How does an antibody grip a surface where exposed aromatic rings lie among charged loops? That is the problem posed by this site on the cold shock-like protein CspA. Its strands display tryptophan, phenylalanine and histidine, while the loops around them carry lysines and acidic residues, which are costly to remove from water.

The target sequence: METGIVKWFNDAKGFGFITSDSGGEDLFAHFSEIRTEGFKSLKENQRVSFDVKAGPKGKQAANIQPL

The starting antibody Fv: VH: EVQLVESGGGLVQPGGSLRLSCAASGFTFSSYTMNWVRQAPGKGLEWVGEIESKAYSYTTHYAESVKGRFTISRDDSKNSLYLQMNSLKTEDTAVYYCARSPTRGEDILKLGSKDQPWGQGTTVTVSS VL: DIVMTQTPLSLSVTPGQPASISCKSSQSYGEYILASFLNWVLQKPGQSPQRLIYEASKRDSGVPDRFSGSGSGTDFTLKISRVEAEDVGVYYCMQFIKNTTFGQGTKLEIK

Backbone model:
Amino acid sequence: METGIVKWFNDAKGFGFITSDSGGEDLFAHFSEIRTEGFKSLKENQRVSFDVKAGPKGKQAANIQPL
Amino acid sequence: EVQLVESGGGLVQPGGSLRLSCAASGFTFSSYTMNWVRQAPGKGLEWVGEIESKAYSYTTHYAESVKGRFTISRDDSKNSLYLQMNSLKTEDTAVYYCARSPTRGEDILKLGSKDQPWGQGTTVTVSS
Amino acid sequence: DIVMTQTPLSLSVTPGQPASISCKSSQSYGEYILASFLNWVLQKPGQSPQRLIYEASKRDSGVPDRFSGSGSGTDFTLKISRVEAEDVGVYYCMQFIKNTTFGQGTKLEIK
């Protein structure tokens, strides 16, 4: 489990990117991985916890939860 | 069949105003983010701005070159997209196109999917 | 904003010969993500733009198989294996991962 900050998220497209506190390239964040009730969304500069998973399109954030 | 038809172009003097329209058919217009793209004579394509659907509070975004002068709006009951252009400059002379963006409900990694329609455009000429 | 840089900006090709156009992004989204949002658009003389390639490598309906797209990361290429007279026009790469931006365009001419 890692922590980081949402770099940006586009609600209409349903994705954005997270900058991990541990550094490295920004991680793709798809709305289906957001663990909130209701409409799944993130806001710029929001603190989140997440797992890093390997996907067919490279590393992605998974199990994304607001902190 | 998805169709987008732009209208409202014309000749206008610098400092003037003009309102463009885009009539949409063949899809659920109210569900889509809509864009304006322009092309000055002999130049490349330039994104002008976008307006999101009602679900995202009709939020707008603009290119720096038009921010503060242009306003994008929509009327979902009429399947229509609008571009209000104020304080026009000669460099705003272009053919203006409207375009549809994909929605969240589609596979995000296939957003460049089969139907990406462009209209024929409407010509705006800003000249003394 | 993401800047898309095309090279060359102009290309003059003998019919039947190959052509290649490069498009490079100012930002990386890792190996595969930008490709999902990378289109190639052709604007023939006197016409509206039309999409040729989506997702970096997939041909749109009705596009001949002499057109192929490839690339990953920040580097993408459009190739025409045998240029024909009907291929004349300006080719744009574009991305729409965040705001939409276009490359400068590459004008293809027949010599």

Nothing here is measured in an experiment: both the structures and the effects on binding are computed. Numbering runs sequentially along each chain. Binder residues are marked heavy or light, and all others belong to the target. Each candidate is built from and compared with the reference, the best design so far.

What happens with K to N at light position 98, in CDR-L3?

Prediction: The candidate scores level with the reference and is not kept. Asparagine preserves the lysine's contact with target W8 and the backbone hydrogen bond to K13, and its amide adds a hydrogen bond to N10. Elsewhere, heavy R104 loses its salt bridge to D11, which may offset the gain.

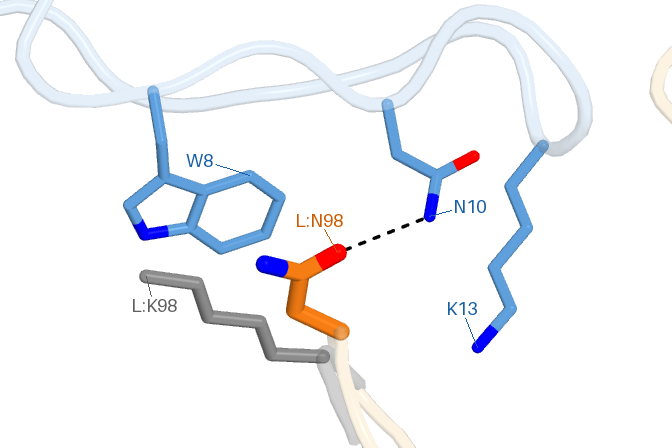
K to N at light position 98 beside target W8, N10 and K13, with the old side chain gray, the new one orange and target residues blue. Each close-up shows one of several predicted models, with close polar atoms joined by dashes; a bond that most other predictions lack is treated as absent in the text.

Does S to T at light position 28, in CDR-L1, make a difference?

Prediction: Predicted binding is about the same, so serine stays. Both residues only graze target E25, leaving the extra methyl group little to do. The salt bridge from heavy R104 to D11 disappears here too, without an evident cost.

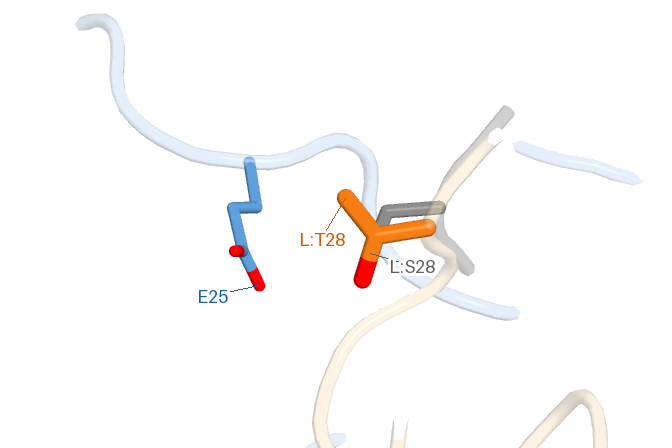
S to T at light position 28, near target E25.

What follows from R to K at heavy position 104, in CDR-H3, with F to W at light position 96, in CDR-L3?

Prediction: The pair is predicted to bind about equally well, and the reference stands. The arginine hydrogen-bonds to the backbones of target D11, A12 and K40, pairs with the charge of D11, and lies against K13, G14, F31 and F39. Lysine holds none of these steadily, so the contacts do not explain the tie. Light W96 retains the bond to K13, which uses its backbone.

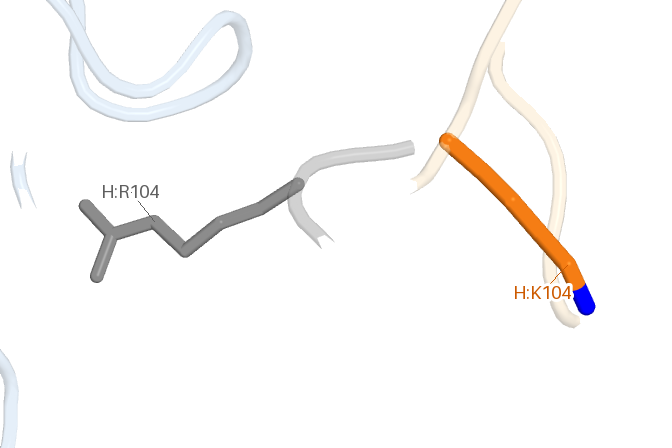
R to K at heavy position 104, with the old binder laid onto the new pose.

How does Y to L at heavy position 56, in CDR-H2, fare alongside F to M at light position 37, in CDR-L1?

Prediction: There is no clear change, and neither is adopted. Leucine covers target D11, A12 and F39 as tyrosine does, but lacks its hydrogen bond to the D11 backbone. Methionine takes over the contact with F15. Light Y29 gains contact with W8, while light S36 loses its bond to K57. Aliphatic side chains seem adequate replacements for both rings.

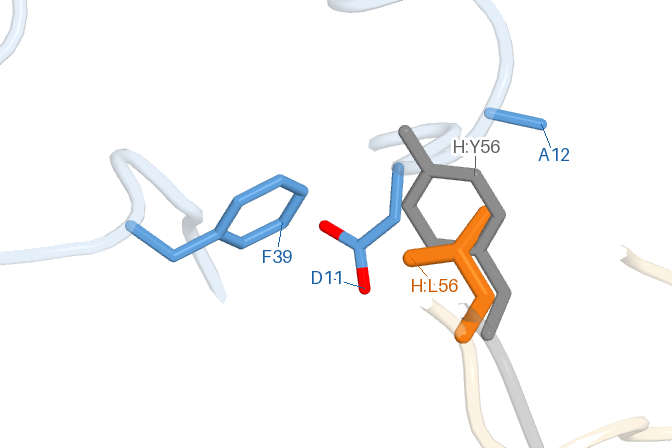
Y to L at heavy position 56, with target D11, A12 and F39.

What about Y to F at heavy position 56, with Y to K at light position 32, in CDR-L1?

Prediction: This candidate scores about the same and is set aside. Phenylalanine lacks the hydroxyl and loses the bond to target D11, yet still rests against D11, A12 and F39. Light K32 stays against K57 despite their like charges. Heavy R104 again gives up its salt bridge.

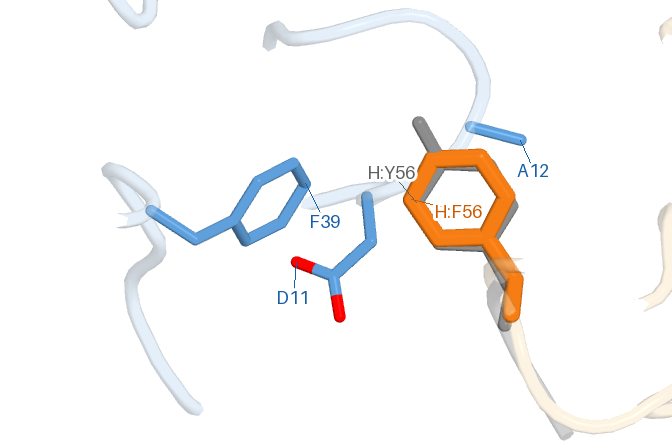
Y to F at heavy position 56, with target D11, A12 and F39.

What comes of T to W at heavy position 103, in CDR-H3, with I to Y at light position 97, in CDR-L3?

Prediction: The candidate is predicted to bind worse and is dropped. In the reference, heavy T103 just brushes target A12, and light I97 nestles against W8 and F15. The new complex cannot be placed reliably, so its contacts are unknown. Crowding by the larger rings is plausible, but either substitution could be responsible.

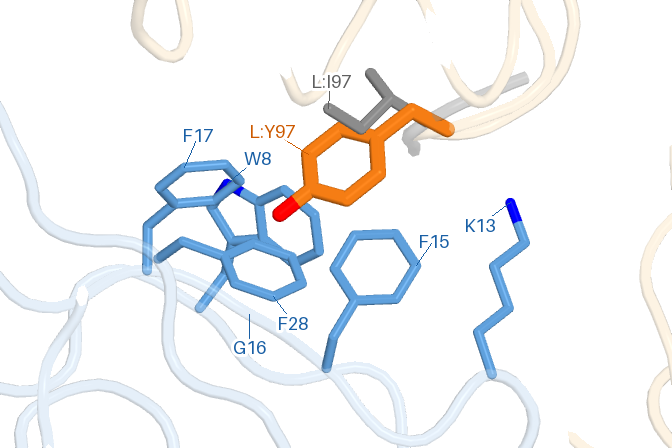
I to Y at light position 97, laid onto the earlier design's pose, with target W8, K13, F15, F17 and F28.

How does Y to F at heavy position 56 combine with Y to W at light position 32?

Prediction: Predicted binding hardly moves, and the reference stays. Heavy F56 again keeps the packing without the hydrogen bond. Light W32 lies along target K57, while heavy L109 loses touch with that lysine. Tyrosine, lysine and tryptophan all make this contact, suggesting that light position 32 is permissive.

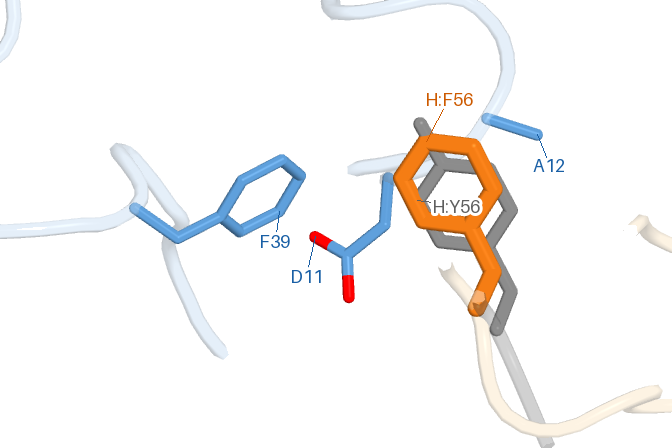
Target D11, A12 and F39 around Y to F at heavy position 56.

What is the effect of T to I at heavy position 33, in CDR-H1, and L to I at heavy position 111, in CDR-H3?

Prediction: They score level with the reference and are not retained. Heavy I33 turns a glancing contact with target A12 into packing against A12 and K13, whereas heavy I111 loses the leucine's faint contact with F15. Heavy E52 gains a hydrogen bond to N10, and light I97 leaves F15. These gains and losses may cancel.

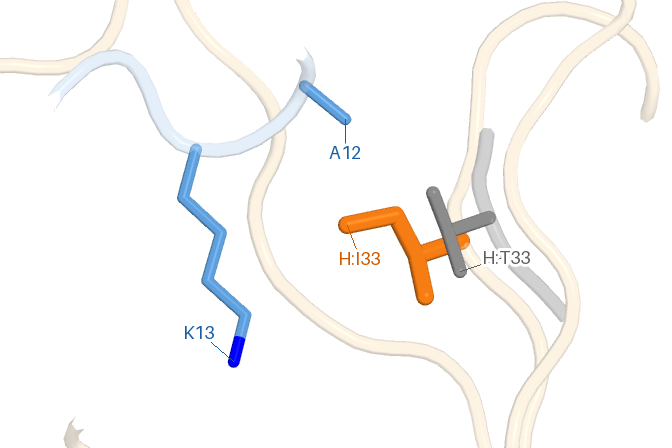
T to I at heavy position 33, beside target A12 and K13.

Does F to Y at light position 96 matter?

Prediction: The candidate is predicted to bind much as before, so phenylalanine remains. The hydrogen bond to target K13 comes from the binder's backbone, which probably explains why each aromatic residue tried here serves. Light F37 picks up F28 as heavy I108 lets go of H30.

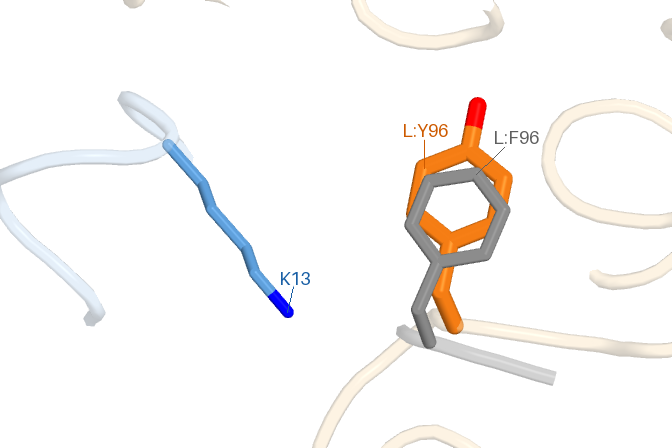
F to Y at light position 96, beside target K13.

What happens when E to F at heavy position 52, in CDR-H2, accompanies I to Y at light position 97?

Prediction: Predicted binding is weaker, and the reference holds. Heavy E52 originally touches target A12, and light I97 touches W8 and F15, but no dependable arrangement emerges for their replacements. Both candidates containing light Y97 score below the reference. That hints at a poor fit among the target's rings, although the substitution is not tested alone.

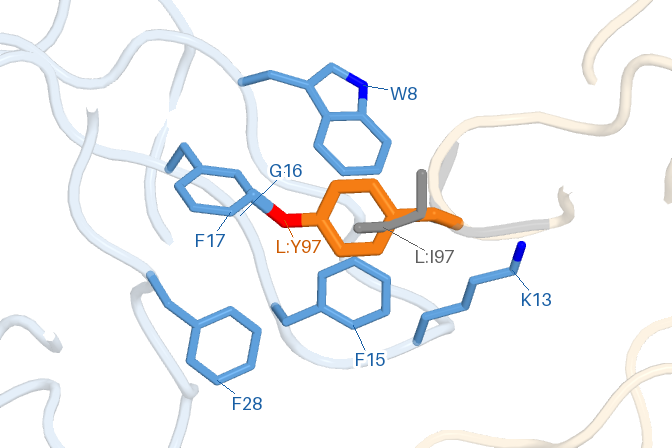
I to Y at light position 97, with target W8, K13, F15, F17 and F28.

How do E to R at heavy position 52 and S to A at heavy position 53, both in CDR-H2, fare?

Prediction: The candidate scores far above the reference and replaces it. Arginine keeps the contact with target A12 and forms a salt bridge with D11, which glutamate would tend to repel. Heavy position 53 has no lasting target contact before or after. Heavy G105 gains a backbone hydrogen bond to H30, while heavy R104 loses its bridge to D11 and light K98 its backbone bond to K13. Charge reversal beside D11 is the likeliest explanation, though the alanine could contribute through loop shape.

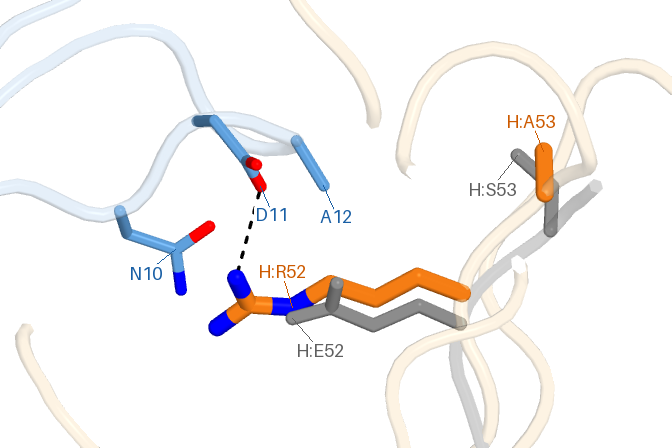
E to R at heavy position 52 and S to A at heavy position 53, with target N10, D11 and A12.

What do P to V at heavy position 102 and G to Q at heavy position 105 do within CDR-H3?

Prediction: The pair is predicted to bind better, and both enter the reference. Valine settles against target K13, which proline scarcely reaches; the hydrocarbon stem of a lysine offers useful nonpolar surface. Glutamine keeps glycine's backbone bond to H30, and heavy L109 loses contact with K57. Replacing proline and glycine also changes backbone freedom, so packing, loop shape or both may account for the gain.

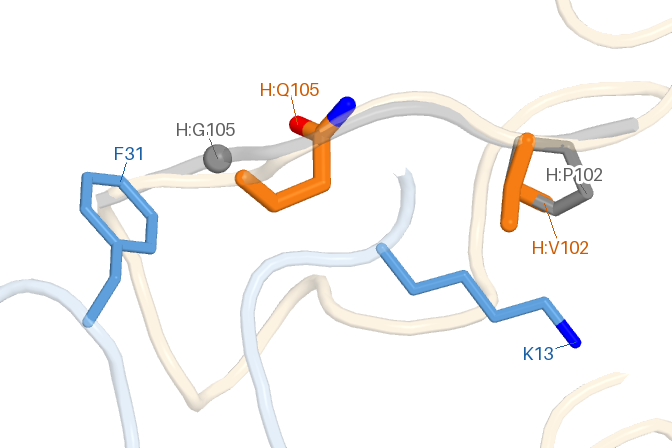
P to V at heavy position 102 and G to Q at heavy position 105, with target K13 and F31.

What results from R to G at heavy position 104, with Y to F at light position 29, in CDR-L1?

Prediction: Predicted binding is much weaker, and both are discarded. Glycine loses the arginine's hydrogen bonds to target D11, A12 and K40, along with its packing against K13, G14, F31 and F39. The disturbance spreads: heavy Q105 loses its bond to H30, and heavy I108 leaves H30 and P56. Light F29 still meets F17, so suspicion falls mainly on the glycine.

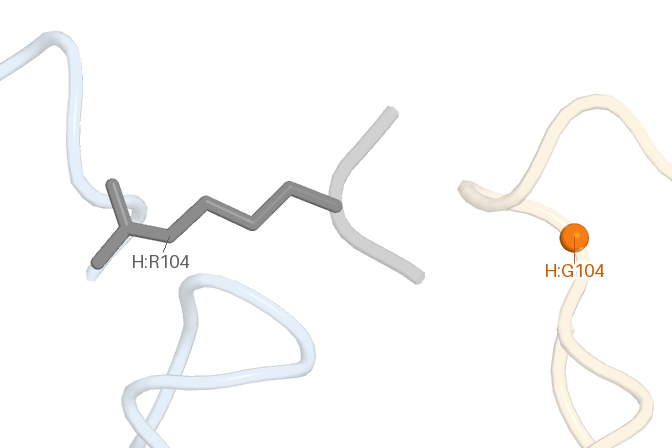
R to G at heavy position 104, with the old binder laid onto the new pose.

And R to A at heavy position 104, with Y to K at light position 32?

Prediction: This scores far below the reference and is rejected. Alanine keeps the backbone bond to target A12 and touches A12 and K13, but cannot reach F31, F39 or K40. Heavy Q105 and heavy I108 suffer the same losses as with glycine. Light K32, tolerated earlier, still contacts K57. Since lysine at heavy position 104 brings no clear penalty in the starting design, length or positive charge may be what counts, though the backgrounds differ.

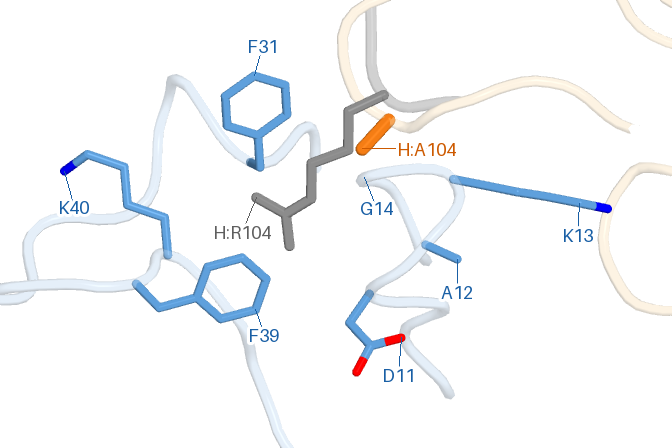
R to A at heavy position 104, among target D11, A12, K13, G14, F31, F39 and K40.

How does Q to G at heavy position 105 work with L to D at heavy position 109, also in CDR-H3?

Prediction: The candidate is predicted to bind worse and is not kept. Glycine only skims target H30 and F31, without the backbone bond to H30. Leucine's packing against P56 gives way to a marginal contact between aspartate and K57, and heavy I108 also leaves P56. Glycine makes the H30 bond in an earlier reference, so trading a nonpolar contact for a poorly paired charge may share the blame.

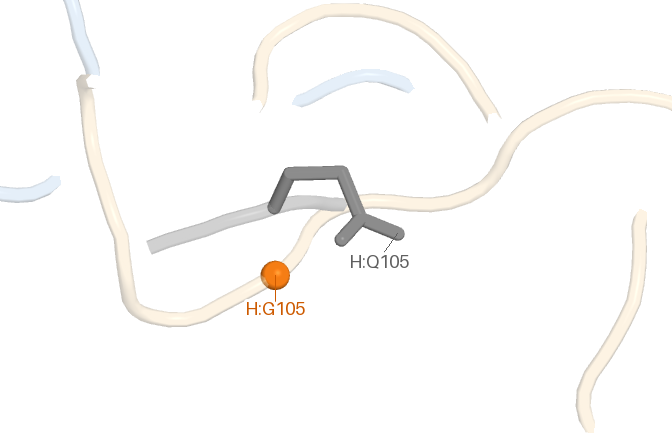
Q to G at heavy position 105.

What follows from R to S at heavy position 52 and Y to W at heavy position 56?

Prediction: The pair scores below the reference, which stays. Here the arginine bonds to target N10, bridges to D11 and touches A12; serine does none of this. Tryptophan preserves tyrosine's contacts with D11, A12 and F39. Heavy R104 regains its salt bridge and light K98 its bond to K13, but heavy I108 loses H30 and P56. The pattern supports a role for heavy R52 without isolating it.

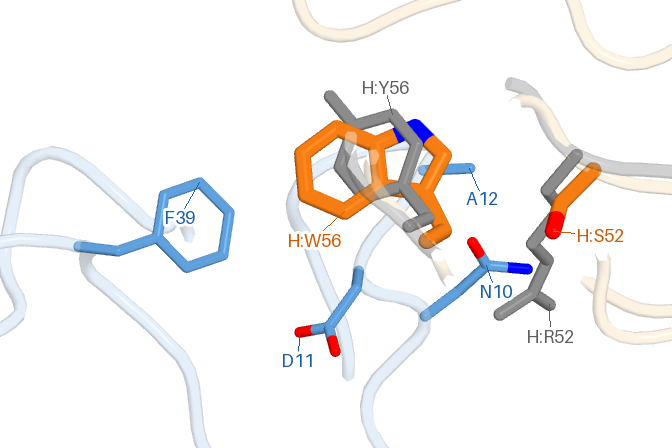
R to S at heavy position 52 and Y to W at heavy position 56, with target N10, D11, A12 and F39.

What does K to E at heavy position 114, in CDR-H3, do?

Prediction: Predicted binding is stronger, and the candidate becomes the reference. Neither residue makes a persistent contact with the target, yet heavy L111 now lies against H30 and light I97 gains a backbone hydrogen bond to K13. The effect appears indirect: glutamate may adjust the loop or improve the charge balance near a lysine-rich site.

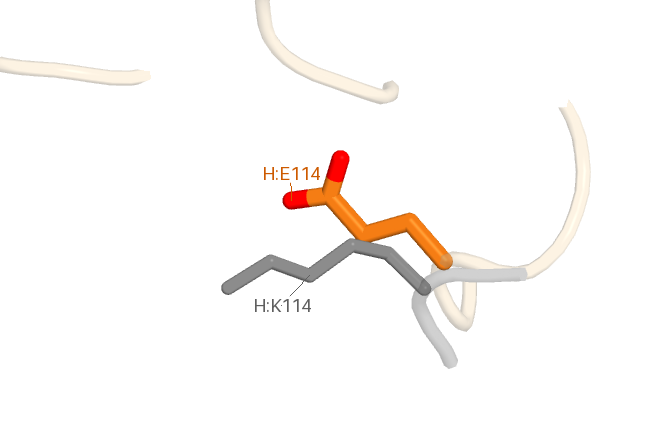
K to E at heavy position 114.

This last reference is the best design overall and is predicted to bind far better than the start, with a confidently modelled interface. It carries heavy R52, A53, V102, Q105 and E114, with the light chain unchanged.

The final design: VH: EVQLVESGGGLVQPGGSLRLSCAASGFTFSSYTMNWVRQAPGKGLEWVGEIRAKAYSYTTHYAESVKGRFTISRDDSKNSLYLQMNSLKTEDTAVYYCARSVTRQEDILKLGSEDQPWGQGTTVTVSS VL: DIVMTQTPLSLSVTPGQPASISCKSSQSYGEYILASFLNWVLQKPGQSPQRLIYEASKRDSGVPDRFSGSGSGTDFTLKISRVEAEDVGVYYCMQFIKNTTFGQGTKLEIK

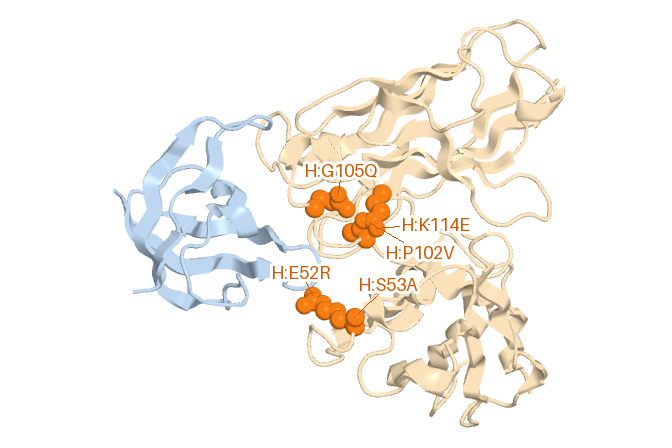
The whole final complex, with the target pale blue, the binder pale orange and side chains that differ from the start as orange spheres.

What, then, does this target want? The predictions favor arginine at heavy position 52, facing target N10 and D11, and a long, positive side chain at heavy position 104, where arginine reaches F31, F39 and the K40 backbone. They also favor the pairing of heavy V102, against K13, with heavy Q105, and glutamate over lysine at heavy position 114. Nonpolar residues at heavy positions 108, 109 and 111 cover the patch formed by F28, H30 and P56.

The light chain supplies packing against target W8, F15 and F17, while light S36 and light E55 give K57 polar partners. Heavy position 56 and light positions 32 and 96 appear to accept several large side chains. The choices to avoid, all inferred from paired substitutions, are a tiny residue at heavy position 104, glutamate, serine or phenylalanine at heavy position 52, aspartate at heavy position 109 and tyrosine at light position 97.